Our starting design is a nanobody modelled against a NadR/Ttd14 AAA domain-containing protein from Bacteroidota. It sits on a largely helical face, touching it with all three CDRs and a little framework.

The target: MKYQNENFYILTGGPGVGKTSVLNELEKSGYTVMPETARAIIKEQMATGGEALPWKSKEIYMQLMVEASAESYREAISKNSLLPVFFDRGILDAVCYARMVGLDLSNEIQEIAEHYQYNTKIFIFPPWQAIYETDEERKQDWKEAEATFEAMKKTYQDYGYEIIEVPKDTVEKRKEFIINRIKQNTSDED

The starting nanobody: DVQLVESGGGLVQAGGSLGLSCAASGTFTLILDAGWYRQAPGKQREMVATSLSESLIRYADSAKGRFTISRDNAKNTVYLQMNSLKPEDTAVYYCNYLILTSSRILELYWGQGTQVTVSS

Predicted starting complex, target first:
């Protein structure tokens, strides 16, 4: 059985693809934005000496990603927004991480991934080769960025979602692209 | 409809223990997860413990090692065992459930709350 909230839209992609700037502009336009959980997990674990870090325990980190994403989903429900709610990544980003690092999914995690559903249209931000070749601080080379992008697409598609690549463009035009695709999607219900 | 009934609150001295329970009743297809939250006077509601599944459990730092969340799926009941209670644990405690309704919608239900008071 597949469940979804038609109002919950995922924006996903690797680091350094301009996703955060677009989410900030969506929030300024009056939309609810649910922030990324992964960066907060890393910051908290480093501050407390925890083990749920990608370089310490991949499995514990993945489990915390699932838990934090599920909490973000619950928070979005309780807001009861009449407008689209945009998520900075979702539960399936944790599933994608698990696949990429060779972790097996427990039946419990697979059930969570199947039941916590978003709108079927997933907006993914492709990597920009020039950005990755010049940004040593992200510690992710172009080859890894490309592999991550393809793995994210495959993971969402395996769970029945439709991938919509956000064009490489200005922040304003990327925002307009997303809003127009959402309006097109909802107007088909009339 | 779904109804949540919390019980087990009350007054206890510092160092003591209390057990809270929250029973869900009504018409629903599946309970996905359950949690305990608390709100002290003048503060925002905060997570205490959540059970995303029987094995995926999260505690707030303030609760780790002292509180235990558990579920009885046959009774549709979630519990919070609170040990080594401190005055700062004084709050209204709320349970919630994320429930799949028969109309295939995920809905979050909150209990009405139970007062826990820890005296020094």
């Amino acid at each position: 059985m597949k469940y979804q909230n038609e109002n919950f839209y995922i924006l996903t992609g690797g680091p350094g693809v301009g996703k955060t700037s677009v989410l900030n502009e969506l929030e300024k336009s009056g939309y609810t934005v649910m922030p990324e959980t992964a960066r907060a997990i890393i910051k908290e674990q480093m501050a407390t000496g925890g083990e749920a870090l990608p370089w310490k325990s991949k499995e514990i980190y993945m489990q915390l990603m699932v838990e934090a994403s599920a909490e973000s989903y619950r928070e979005a429900i309780s807001k009861n927004s009449l407008l689209p709610v945009f998520f900075d990544r979702g539960i399936l980003d944790a599933v994608c991480y698990a696949r990429m690092v060779g972790l097996d999914l427990s039946n419990e995690i697979q059930e969570i991934a199947e039941h916590y559903q978003y709108n079927t249209k997933i907006f993914i931000f492709p990597p920009w080769q020039a950005i990755y070749e010049t940004d040593e601080e992200r510690k992710q080379d172009w080859k890894e960025a490309e592999a991550t992008f393809e793995a994210m697409k495959k993971t969402y598609q395996d769970y029945g979602y439709e991938i919509i690549e956000v064009p490489k463009d200005t922040v304003e035009k990327r925002k307009e692209f997303i809003i127009n695709r959402i309006k097109q999607n909802t107007s088909d219900e009339d | 409809d779904v109804q949540l009934v919390e019980s087990g609150g009350g007054l206890v001295q510092a160092g003591g223990s209390l057990g809270l329970s929250c029973a869900a009743s009504g018409t629903f297809t599946l309970i996905l997860d359950a949690g305990w939250y608390r709100q002290a006077p003048g503060k925002q509601r905060e997570m205490v413990a959540t059970s995303l599944s029987e094995s995926l459990i999260r505690y707030a730092d303030s609760a780790k090692g002292r509180f235990t969340i558990s579920r009885d799926n046959a009774k549709n009941t979630v519990y919070l065992q609170m040990n080594s209670l401190k005055p700062e644990d004084t709050a209204v405690y709320y349970c919630n459930y994320l429930i799949l309704t028969s109309s295939r919608i995920l809905e979050l239900y909150w209990g009405q709350g139970t007062q826990v008071t820890v005296s020094s």

Numbering runs sequentially along each chain, with no antibody scheme. Every structure and outcome here is computed, and none is measured in the lab.

From CDR1, L32 rests on target H115 and Y116, while D33 forms a salt bridge with target R74 and a hydrogen bond with Y116. From CDR2, L52 lies against target E67, A70 and I112, and S53 and S55 hydrogen-bond to target E108. From CDR3, N96 hydrogen-bonds to target R74, L98 meets Y116 and L106 meets Y73. This design is our first baseline, and mutations always refer to the binder.

## Mutant 1: L108A

Under L108A, the interface is predicted to become much weaker. This CDR3 leucine only grazes target R74, I77 and S78, yet with alanine no reliable pose emerges. Such light contact hardly explains so large a loss, and we keep the leucine.

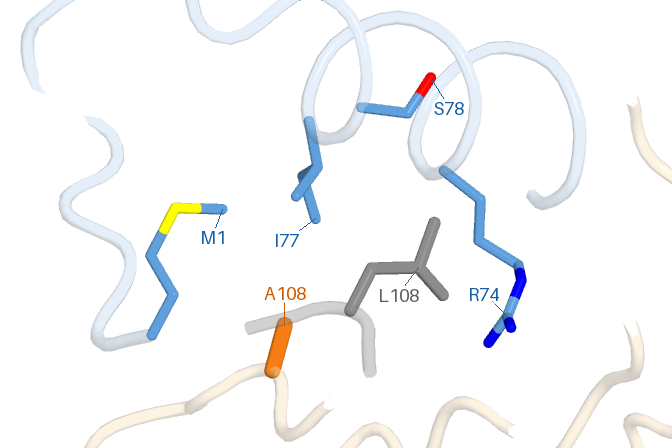
L108A beside target M1, R74, I77 and S78, with the old side chain gray, the new one orange and target residues blue. Only one of the repeated predictions is pictured each time, with dashes for its possible hydrogen bonds; the text counts only contacts that most of the models share.

## Mutant 2: L98I

The computed verdict on L98I is essentially unchanged binding. In CDR3, isoleucine keeps leucine's contact with target Y116 and adds R74, while binder L108 settles against target I77 and S78. Either hydrophobic shape seems to fit, and the baseline stands.

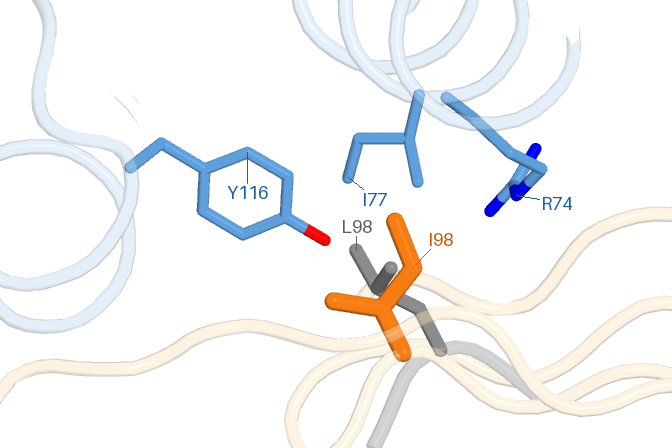
L98I with target R74, I77 and Y116.

## Mutant 3: L30K

Predicted binding after L30K: improved. The CDR1 leucine only brushes target H115. Lysine lies against H115 and E111 and forms a salt bridge with E111, so its long, positively charged side chain probably exploits an acid that leucine cannot. Binder L108 gains contact with target S78, while binder D33 loses its packing against R74. K30 enters the baseline.

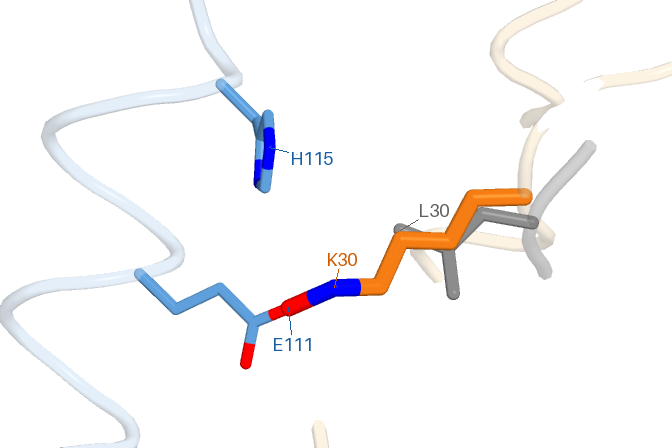
L30K near target E111 and H115.

## Mutant 4: D33Y

If the binder undergoes D33Y, its complex is expected to form far less readily. Aspartate pairs with target R74 and hydrogen-bonds to Y116, whereas the tyrosine mutant has no dependable placement. Losing the charge, adding a bulky ring, or both could be responsible. D33 stays.

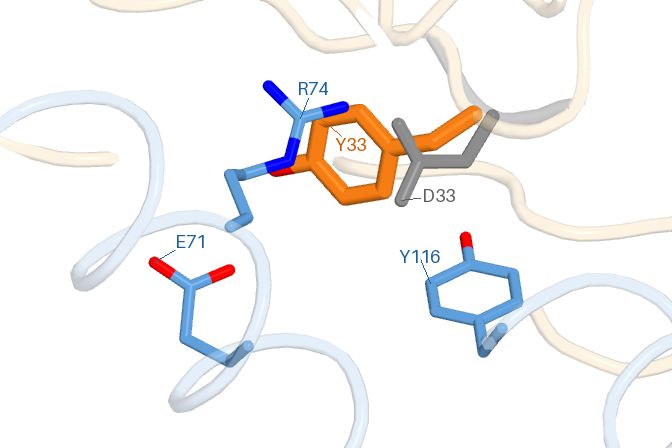
D33Y laid onto the earlier design's pose, with target E71, R74 and Y116.

## Mutant 5: L108V

Modelled affinity after L108V: sharply reduced. In this baseline the leucine sits against target R74, I77 and S78, and with valine the pose becomes uncertain. Valine is hydrophobic too, so, as with alanine, the missing ingredient may be reach. We keep L108.

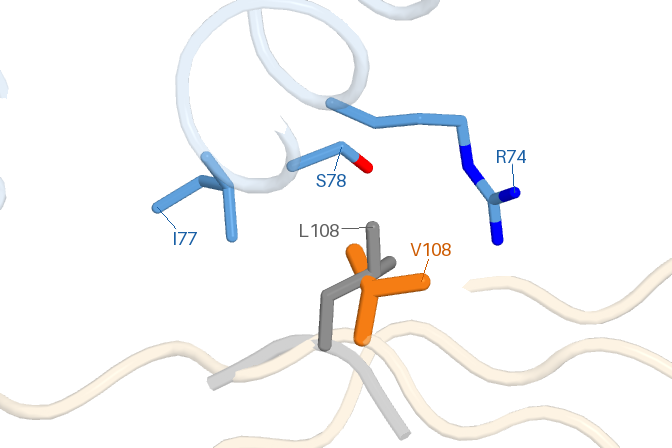
L108V alongside target R74, I77 and S78.

## Mutant 6: L32K and L52S

Under L32K and L52S, the modelled interface becomes much weaker. One leucine covers target H115 and Y116, the other E67, A70 and I112. With a charged residue and a small polar one in their places, no convincing complex appears. Lost hydrophobic contact is a plausible cause, but we cannot divide the blame, and neither mutation is kept.

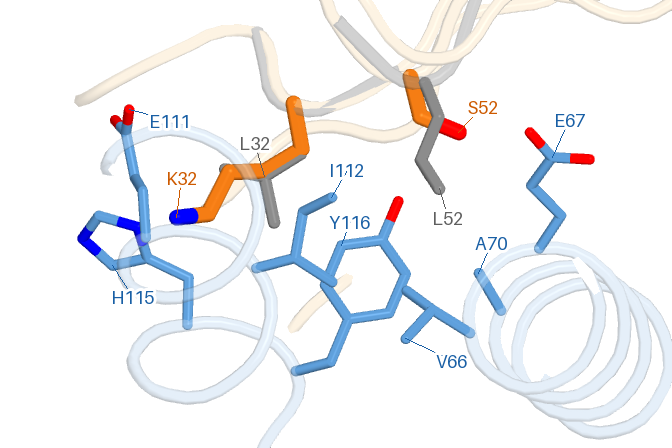
L32K and L52S laid onto the earlier design's pose, among target V66, E67, A70, E111, I112, H115 and Y116.

## Mutant 7: L108E

The verdict on L108E is reduced predicted binding. Glutamate still reaches target I77 and S78, even hydrogen-bonding to S78, but loses leucine's contact with R74 and makes no salt bridge there. In CDR2, L52 loses target E67, and S53 loses its hydrogen bond to the target's own E108. Length may preserve the pose, but a charged tip seems a poor substitute for a hydrophobic one. The baseline holds.

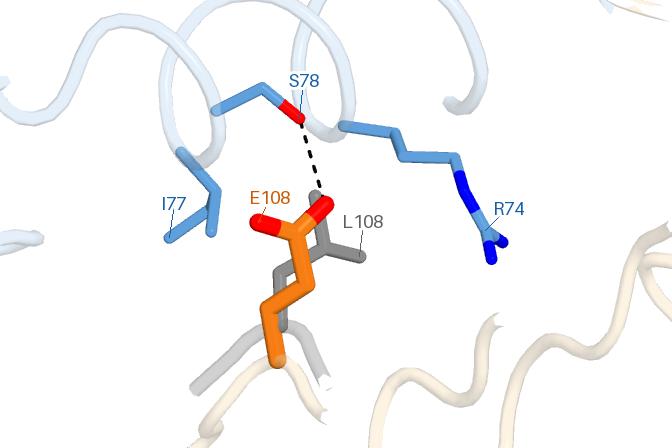
L108E facing target R74, I77 and S78.

## Mutant 8: S53T and R104G

Binding after S53T and R104G, as computed: improved. In CDR2, threonine retains serine's hydrogen bond and packing with target E108, while adding a methyl group. In CDR3, arginine's contact with target Y3 and backbone hydrogen bond to N5 give way to a glycine that just skims Q117. These contacts offer no clear reason for the gain, and neither mutation can be credited alone. Both join the baseline.

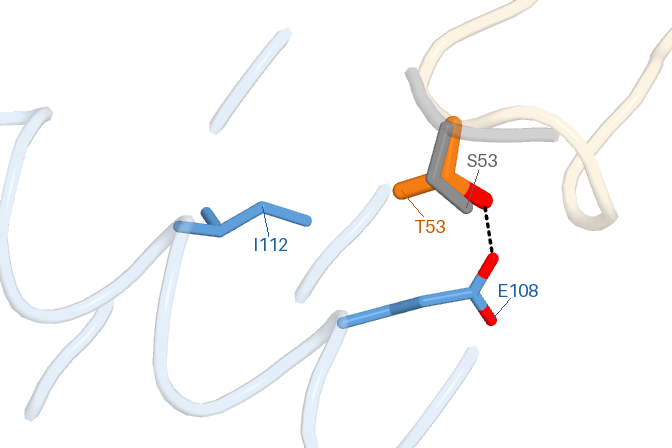
S53T with target E108 and I112.

## Mutant 9: L32V

If the binder undergoes L32V, its complex is predicted to form about as readily. Valine loses target H115 but holds Y116, which binder L52 now touches too. A smaller hydrophobic residue apparently suffices here, though the baseline keeps leucine.

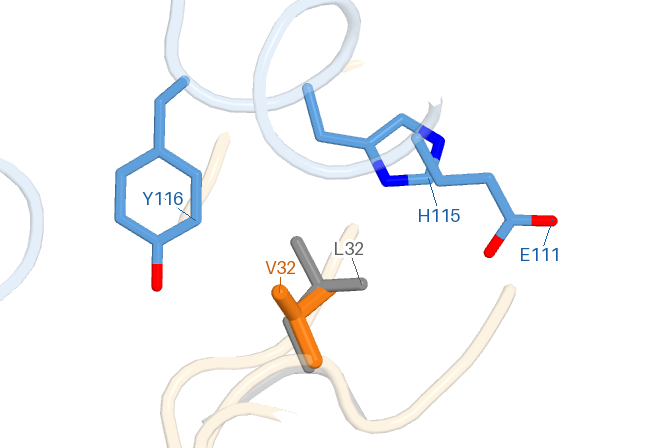
L32V near target E111, H115 and Y116.

## Mutant 10: S103N and L106F

Predicted affinity after S103N and L106F: greatly reduced. Both lie in CDR3, where S103 has only glancing contact with target Y3, and L106 leans on Y73 and Y116. The mutant cannot be placed with confidence. Phenylalanine might crowd those tyrosines, but the asparagine could also be at fault. Neither is carried forward.

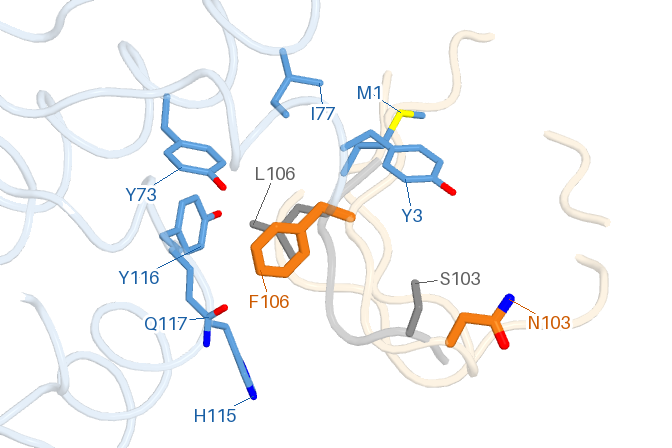
S103N and L106F among target M1, Y3, Y73, I77, H115, Y116 and Q117.

## Mutant 11: L106N

Under L106N, the interface is expected to become stronger. Leucine's packing against target Y73 and Y116 is exchanged for hydrogen bonds to Y73 and to the backbone of H115, plus one from the binder's backbone to target N5. This site appears to reward a compact amide that can satisfy nearby polar groups. Binder K30 and D33 also regain packing against H115 and R74, respectively, while binder L100 loses H115. N106 joins the baseline.

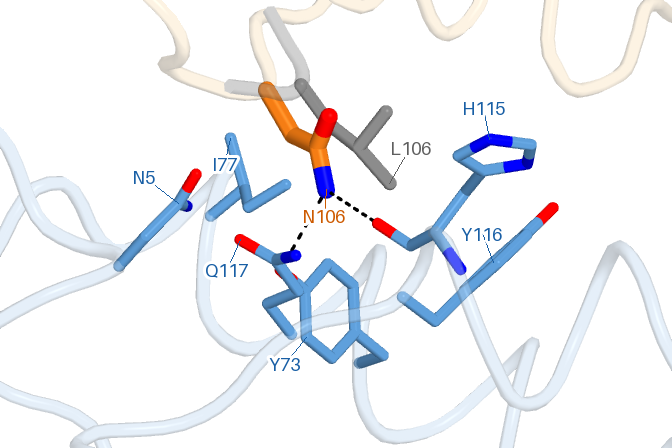
L106N surrounded by target N5, Y73, I77, H115, Y116 and Q117.

## Mutant 12: L108G

The modelled verdict on L108G is greatly reduced binding. Of leucine's partners, target R74, I77 and S78, glycine keeps only a trace of I77. CDR2 shifts too, as T53 loses target I112 and E54 loses a backbone hydrogen bond to target E108. The leucine may therefore steady the whole pose, and it stays.

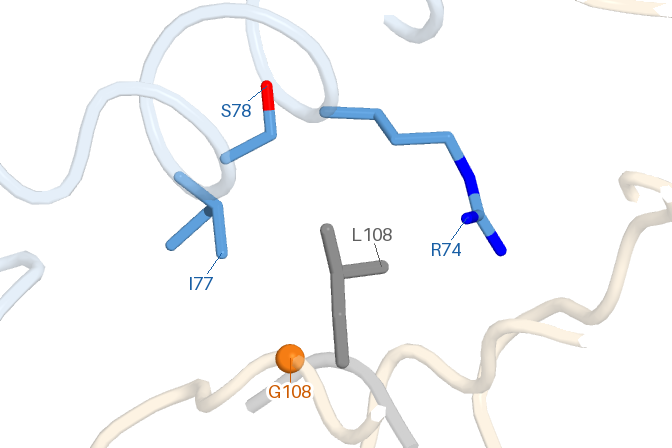
L108G opposite target R74, I77 and S78.

## Mutant 13: L32N

Expected binding after L32N: reduced. Asparagine keeps target Y116 but swaps packing on H115 for a hydrogen bond to its backbone, and binder D33 loses packing against R74. Since valine also gives up H115 at no evident cost, polarity is the likelier problem. We retain L32.

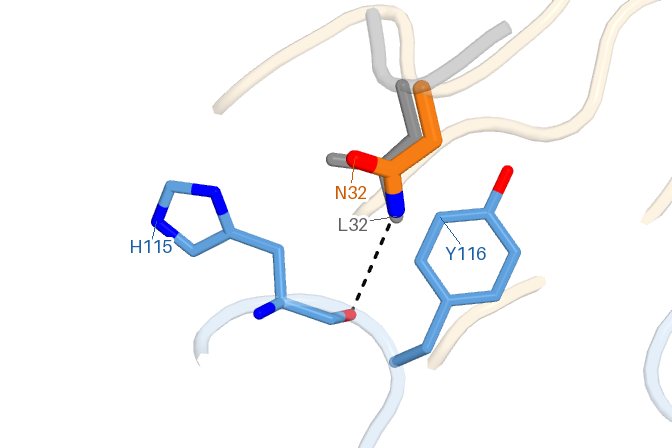
L32N beside target H115 and Y116.

## Mutant 14: T53H and N96D

If the binder undergoes T53H and N96D, the complex is predicted to form much less readily. Histidine still touches target E108, but loses I112 and hydrogen-bonds to E111 instead of E108. Aspartate might seem a natural partner for target R74, yet it loses asparagine's hydrogen bond and finds no lasting contact. Binder L108 also loses R74. Either mutation could drive the decline, and both are dropped.

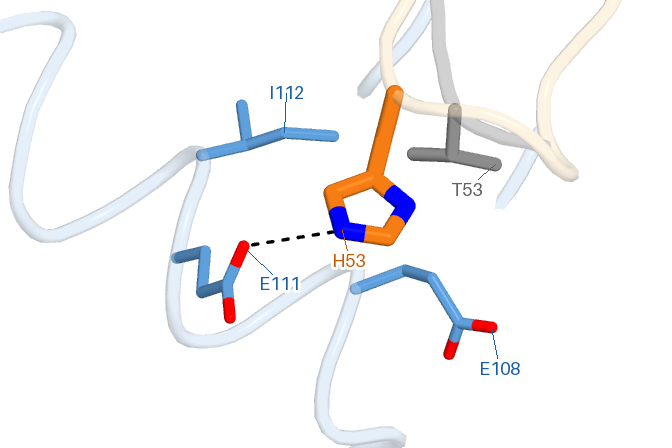
T53H with target E108, E111 and I112.

## Mutant 15: I105L and L108I

Computed affinity after I105L and L108I: about the same. In CDR3, position 105 goes from brushing target Y3 and N5 to resting on N5. I108 gives up target S78 but holds R74 and I77. Isoleucine may preserve enough hydrophobic bulk, although L105 could be compensating. The baseline is unchanged.

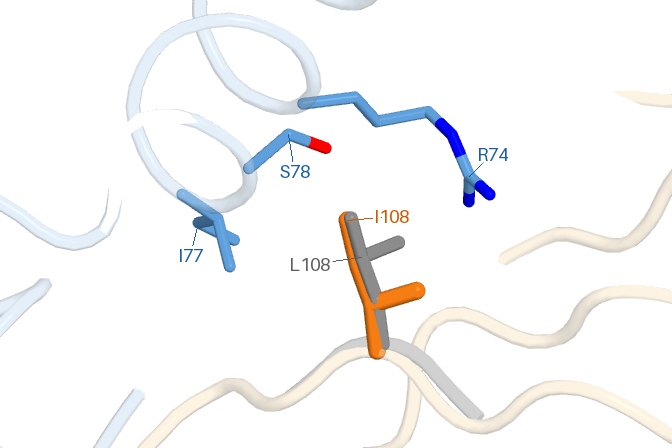
L108I next to target R74, I77 and S78.

## What this target wants

The best design is mutant 11, carrying L30K, S53T, R104G and L106N. Its modelled interface is confident, and its predicted binding is far better than the start's.

Its sequence: DVQLVESGGGLVQAGGSLGLSCAASGTFTKILDAGWYRQAPGKQREMVATSLTESLIRYADSAKGRFTISRDNAKNTVYLQMNSLKPEDTAVYYCNYLILTSSGINELYWGQGTQVTVSS

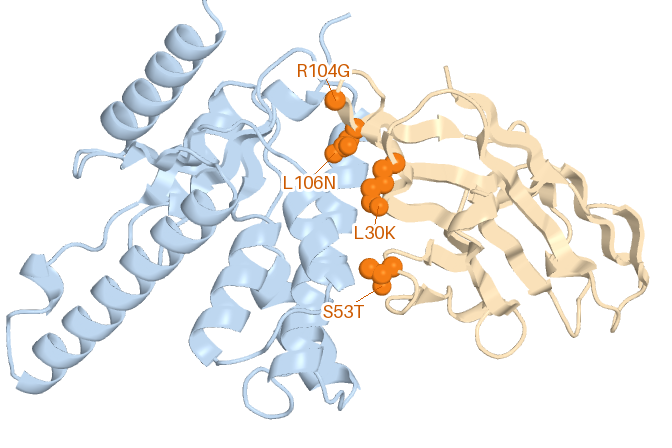
The whole final complex, with the target pale blue, the binder pale orange and side chains that differ from the start as orange spheres.

The predictions favor hydrophobic side chains at binder position 108, against target R74, I77 and S78, and at 32 and 98, against Y116. Position 108 prefers leucine's bulk, 32 tolerates valine, and 98 tolerates isoleucine. L52 adds a hydrophobic contact over target A70 and I112, though it is never tested alone.

Around these, the favored design places matched polar partners: K30 for target E111, D33 and N96 for R74, R58 for E67, T53 and S55 for E108, and N106 for Y73 and the H115 backbone. It does without arginine at 104.

The predictions argue against small or acidic residues at 108, tyrosine at 33 and asparagine at 32, and against the pairs L32K with L52S, S103N with L106F, and T53H with N96D. A new hydrogen bond is no guarantee: replacing leucine with asparagine helps predicted binding at 106 and hurts it at 32.